# Reshaping a minibinder for the ACB domain of human ACBD4

The binder covered a largely aromatic and aliphatic patch, made of loops and neighbouring helices, on the ACB domain of human acyl-CoA-binding domain-containing protein 4. Nothing was measured in a lab: the structures were predicted, and each effect was judged from the computed interface.

Target sequence: CQKQFQAAVSVIQNLPKNGSYRPSYEEMLRFYSYYKQATMGPCLVPRPGFWDPIGRYKWDAWNSLGKMSREEAMSAYITEMKLVAQKVID

Starting minibinder, 93 residues: SKEFDKLADKMVKRLERKLKRKARALLRIARRTGMSEEEAMKRLKALTSKEAKKRVKKFKKHVKSKKELERLEDKVGKVMLKVILKFQDLLAQ

Co-folded model of the target and the binder:
Amino acid sequence: CQKQFQAAVSVIQNLPKNGSYRPSYEEMLRFYSYYKQATMGPCLVPRPGFWDPIGRYKWDAWNSLGKMSREEAMSAYITEMKLVAQKVID
Amino acid sequence: SKEFDKLADKMVKRLERKLKRKARALLRIARRTGMSEEEAMKRLKALTSKEAKKRVKKFKKHVKSKKELERLEDKVGKVMLKVILKFQDLLAQ
């Protein structure tokens, strides 16, 4: 799980901007949320102000995971990466 | 209330139109001057933040509860995000 998680993170973080695949904003939010939960645990920081809507959406995505465990978040990240990879093949 | 939501939606629709006009103007400037994507995004975020804060401040006289304020801010944030993401896509073209 840990090794697979680290590999999946590396793949997503190193996606070329001009590549054939580019995750949707919603997909990127899910990756972001699982990554934050897996590395920093449940969201304990205050919600950004309304003038920072990107920050708010990222915070909402992370905060919505509640008390999801580190291991659950890693598995969710890996699962999401596999779903996105299947879309590229299809 | 329904009256609050109707007024808020009307203001938000006007805000969206104004932000779209400003974003198009910024896009033209960025393309003409060779502005980096990073700088263009920074300017758009600052512009949208400034305008949104101004509109919310003026609209606060209609807000009677913390719940109404939160709904107003959410409506405004959604419009801002829509404009910012569209701009980002256009810069990438």
């Amino acid at each position: 799980c840990q090794k697979q998680f680290q590999a999946a993170v590396s793949v997503i973080q190193n996606l070329p901007k001009n590549g054939s695949y580019r995750p949707s904003y919603e997909e990127m939010l899910r990756f972001y949320s699982y990554y934050k939960q897996a590395t920093m645990g449940p969201c304990l920081v205050p919600r950004p102000g309304f003038w920072d809507p990107i920050g708010r959406y990222k915070w909402d995505a992370w905060n919505s995971l509640g008390k999801m465990s580190r291991e659950e978040a890693m598995s969710a990240y890996i699962t999401e990466m596999k779903l996105v990879a299947q879309k590229v093949i299809d | 209330s329904k009256e609050f939501d109707k007024l808020a939606d009307k203001m938000v629709k006007r805000l969206e139109r104004k932000l779209k006009r400003k974003a198009r103007a910024l896009l033209r400037i960025a393309r003409r001057t060779g502005m980096s994507e990073e700088e263009a995004m920074k300017r758009l975020k600052a512009l949208t933040s400034k305008e949104a804060k101004k509109r919310v401040k003026k609209f606060k006289k209609h807000v009677k509860s913390k719940k109404e304020l939160e709904r107003l801010e959410d409506k405004v944030g959604k419009v801002m995000l829509k404009v910012i993401l569209k701009f980002q896509d256009l810069l990438a073209q």

Binder helices 2 and 3 met the target's loop residues F50 and W51, and helix 3 continued across target P53, I54, Y57 and Y25. Below, residues belong to the binder unless marked as the target's.

## 1. A52→G and K53→L

On helix 2, A52 grazed target F50, while K53 lay against target W51. The variant ranked better than the start and became the current lead.

L53 reached both target rings, and S49 gained a hydrogen bond to the backbone of target W51, although E73 lost its salt bridge to target R56. Leucine probably suited this aromatic surface better than charged lysine, but the two swaps were not separated.

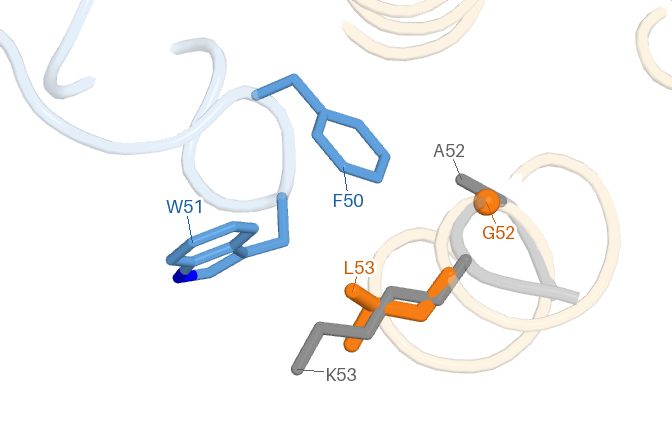
K53→L and A52→G beside target F50 and W51, with old side chains gray, new ones orange and target residues blue. Only one of the repeated predictions is pictured each time, with dashes for its possible hydrogen bonds; the discussion ignores those that don't recur across predictions.

## 2. V76→A

V76, on helix 3, rested against target F50. Trimming it was predicted to improve binding slightly, and the swap was kept.

Alanine still touched that ring, and M80 now reached it too. The smaller side chain may have let its neighbours settle closer.

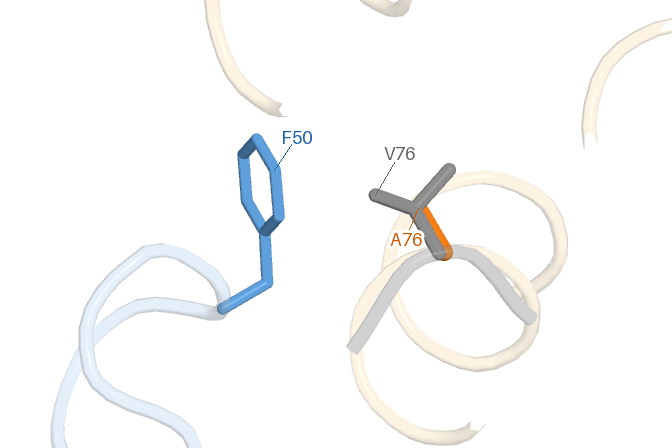
V76→A next to target F50.

## 3. S49→L and L53→Y

S49 sat against target W51, and L53 spanned target F50 and W51. This pair ranked far worse, so the current lead stood.

The binder could not be placed reliably, leaving no contacts to interpret. Two larger side chains may have crowded the target loop.

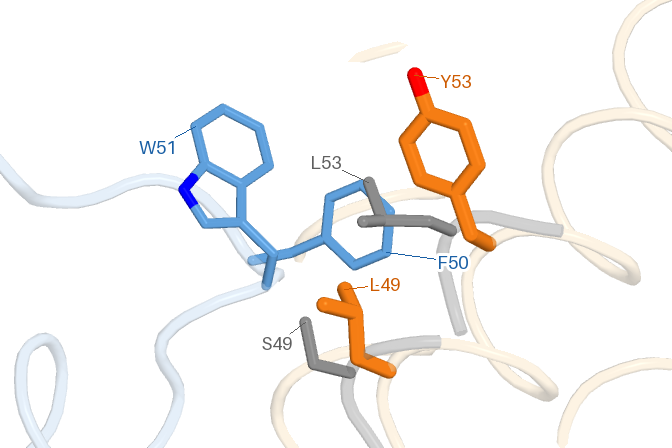
L53→Y and S49→L with target F50 and W51.

## 4. K45→R, E73→Q and G77→S

K45 brushed target I54, E73 leaned on target F50, and G77 skimmed target F50 and P53. A slightly better ranking carried all three swaps forward.

R45 formed a salt bridge with target D52 and lay along target I54. S77 hydrogen-bonded to the backbone of target F50, which Q73 still touched. D74 gained salt bridges to target R47 and R56, while A76 and M80 lost their hold on target F50. The new polar links plausibly outweighed that loss.

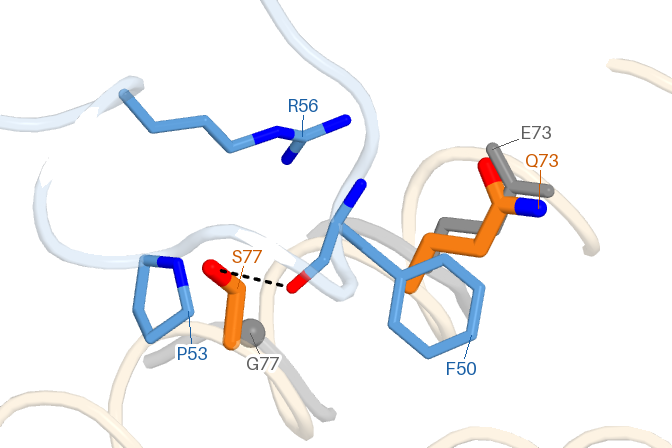
G77→S and E73→Q near target F50, P53 and R56.

## 5. K13→R and A92→N

K13, on helix 1, had no lasting contact with the target, and A92, at the end of helix 3, only just reached target R22. The ranking was essentially unchanged, and neither swap was adopted.

N92 hydrogen-bonded to target R22, while R13 stayed out of the interface. A bond at this edge may have added little because water competes for such partners.

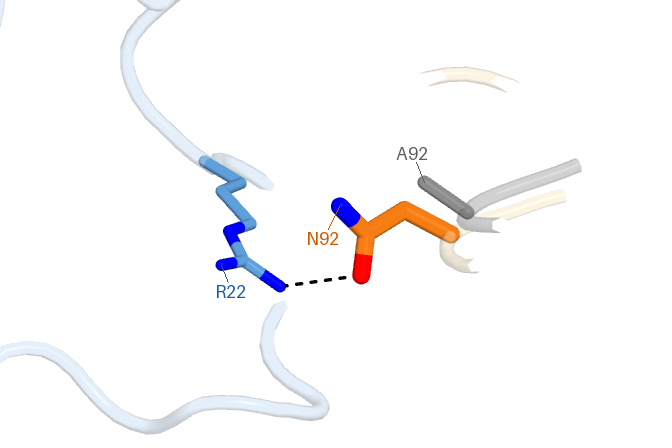
A92→N beside target R22.

## 6. R45→W, V56→Y and Q88→F

R45 engaged target D52 and I54, V56 met target F50, and Q88 grazed target Y25. Together, the swaps were predicted to impair binding severely and were discarded.

No dependable arrangement of the complex emerged. Tryptophan could not replace arginine's charge, and three new aromatic side chains may have been too bulky.

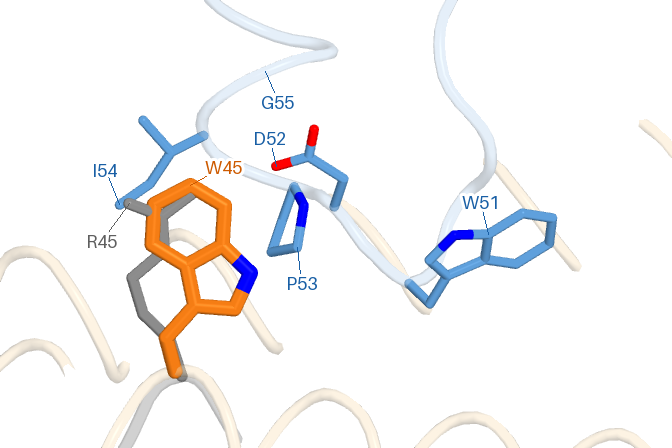
R45→W with target W51, D52, P53, I54 and G55.

## 7. S49→F, D74→Y and A92→Q

S49 hydrogen-bonded to the backbone of target W51, D74 paired with target R47 and R56, and A92 lightly touched target R22. The current lead stayed, as this variant ranked far worse.

Its position on the target was uncertain. Losing both serine's hydroxyl and aspartate's charge to large rings offered a possible explanation.

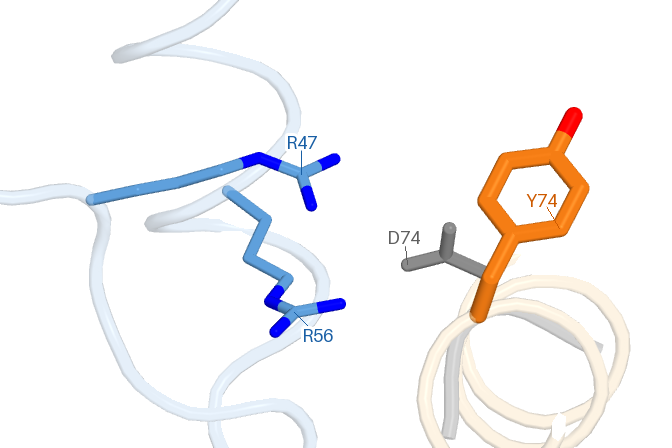
D74→Y near target R47 and R56.

## 8. R45→I and S49→L

These helix 2 residues supplied the salt bridge to target D52 and the hydrogen bond to the backbone of target W51, respectively. Replacing them was predicted to impair binding greatly, and both swaps were dropped.

I45 still touched target I54, and L49 target W51, but both polar links vanished, as did the S77 hydrogen bond and a salt bridge between E37 and target R22. Hydrophobic contact apparently could not compensate, even with a new hydrogen bond from Q88 to target Y25.

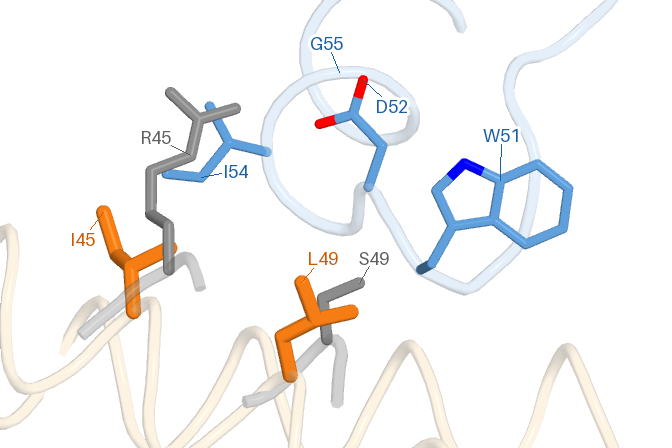
R45→I and S49→L beside target W51, D52, I54 and G55.

## 9. T48→A and A92→N

T48, on helix 2, made no persistent contact with the target, and A92 brushed target R22. This combination ranked better and took over as the current lead.

N92 settled against target R22, while A48 remained without a partner. Since A92→N had brought no gain alongside K13→R, the contacts did not fully explain the result. Alanine, which favors helices more than threonine does, may have steadied helix 2.

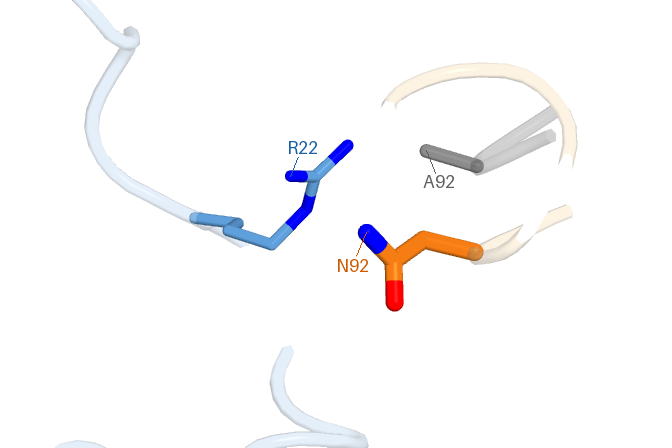
A92→N with target R22.

## 10. R45→V, Q73→M and L85→Y

R45 paired with target D52, Q73 touched target F50, and L85 lay against target Y25 and Y57. The variant ranked far worse and was set aside.

The prediction gave no trustworthy placement. Removal of the charge at position 45 was again a suspect, though either helix 3 swap could have contributed.

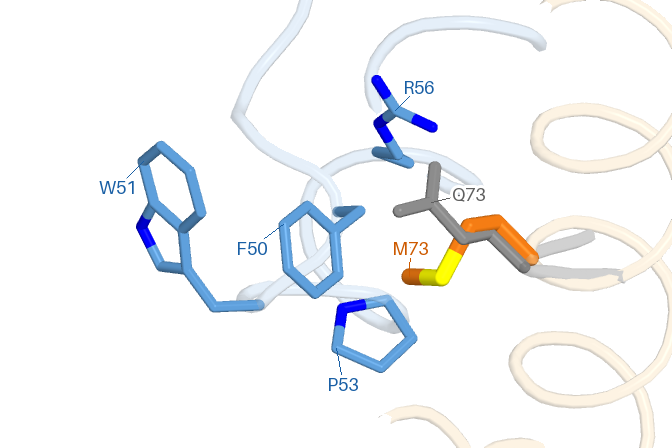
Q73→M near target F50, W51, P53 and R56, with the old binder overlaid on the new pose.

## 11. R45→K, L53→K and S77→G

Three positions returned to their starting residues. R45 had paired with target D52, L53 had covered target F50 and W51, and S77 had bonded to the backbone of target F50. The reversal was predicted to impair binding, so the current lead remained.

K45 made no salt bridge, K53 kept only target W51, and G77 lacked the hydrogen bond. Fresh contacts from A76, I84 and L85 seemingly did not make up the difference.

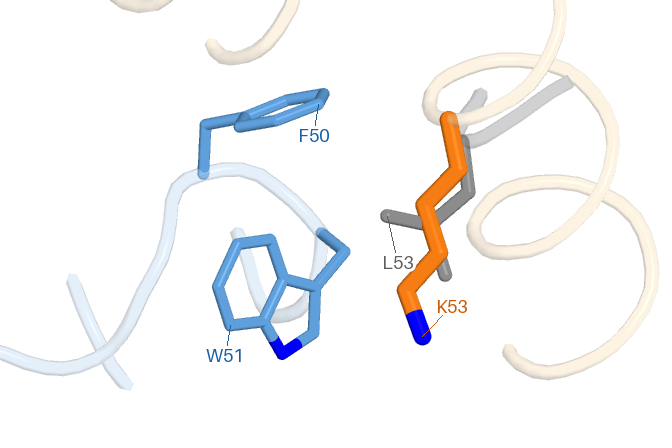
L53→K beside target F50 and W51.

## 12. R45→M, Q73→E and S77→I

R45 contacted target D52 and I54, while Q73 and S77 both met target F50. A far worse ranking ruled this set out.

The binder's placement was too doubtful to read. Methionine could not form the salt bridge, and isoleucine, bulkier than serine and lacking its hydroxyl, may have fitted poorly against the target loop.

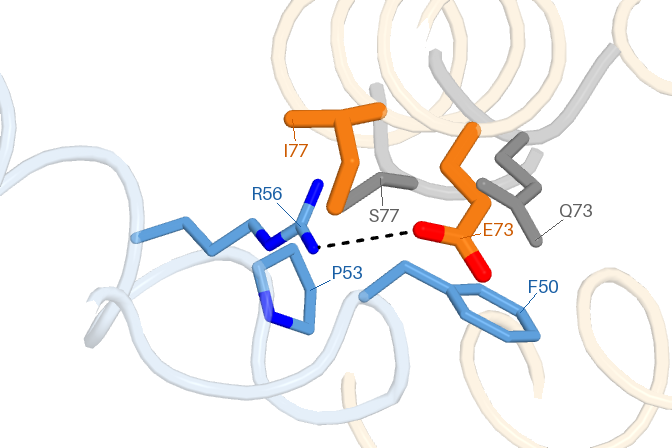
S77→I and Q73→E with target F50, P53 and R56.

## 13. M11→F and Q88→E

M11, on helix 1, had no regular partner on the target, and Q88 skimmed target Y25. Predicted binding hardly moved, and the current lead was retained.

F11 stayed out of the interface, while E88 formed a salt bridge with target R22. As in variant 5, a polar link to this arginine seemed to count for little.

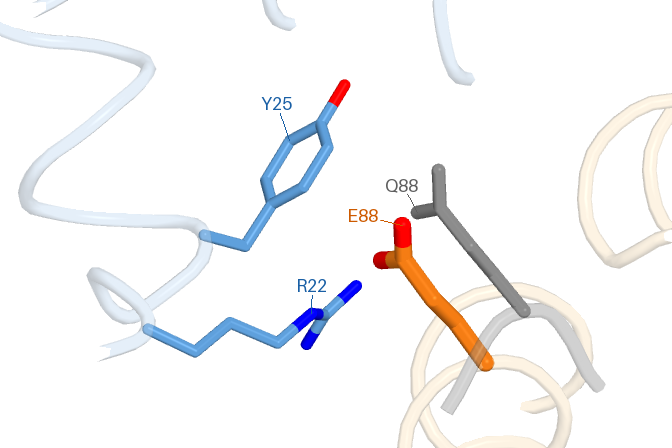
Q88→E near target R22 and Y25.

## 14. D74→W, I84→Y and N92→G

In the current lead, D74 only grazed target R56, I84 rested on target I54, and N92 met target R22. The variant ranked far worse and was not kept.

The binder shifted. Y84 hydrogen-bonded to the backbone of target W51, but R45 lost its salt bridge, L53 left target F50, and G92 had no stable contact. The larger rings may have pushed the binder out of its earlier fit.

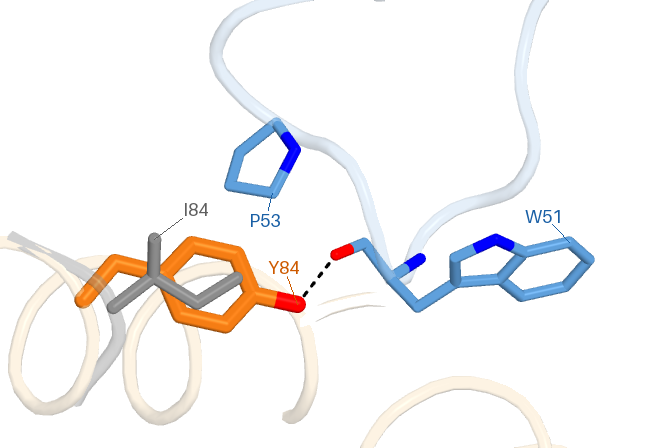
I84→Y beside target W51 and P53, with the old binder overlaid on the new pose.

## What the predictions favor

Variant 9 was the best overall, carrying K45→R, T48→A, A52→G, K53→L, E73→Q, V76→A, G77→S and A92→N. It ranked far better than the start, with an interface predicted at moderate confidence.

Final sequence: SKEFDKLADKMVKRLERKLKRKARALLRIARRTGMSEEEAMKRLRALASKEGLKRVKKFKKHVKSKKELERLQDKASKVMLKVILKFQDLLNQ

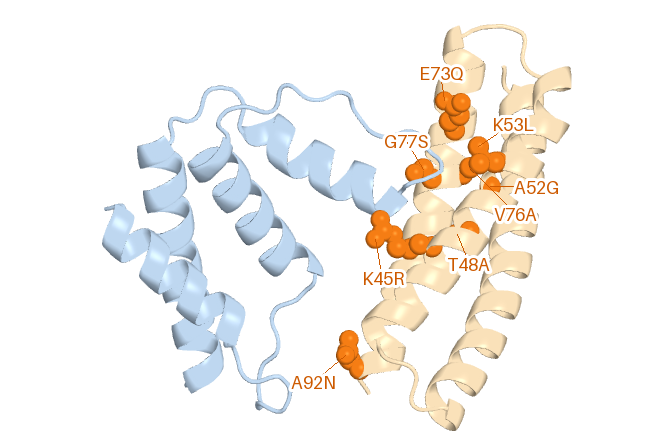
The whole final complex, with the target pale blue, the binder pale orange and side chains that differ from the start as orange spheres.

The predictions favored aliphatic side chains over the target's hydrophobic patch: L53, V56 and M80 around target F50, W51 and P53, and L81, I84 and L85 across target I54, Y57 and Y25. They also favored particular polar partners: arginine at 45 for target D52, and small serines at 49 and 77 within reach of the target loop's backbone. Q73 against target F50 and N92 against target R22 completed the interface, and alanine was slightly preferred to valine at 76.

The changes to avoid were hydrophobic replacements at 45, 49 or 77, and new aromatic rings at the interface. Every variant with such a swap ranked far worse, although each carried several swaps, so no single one could be blamed.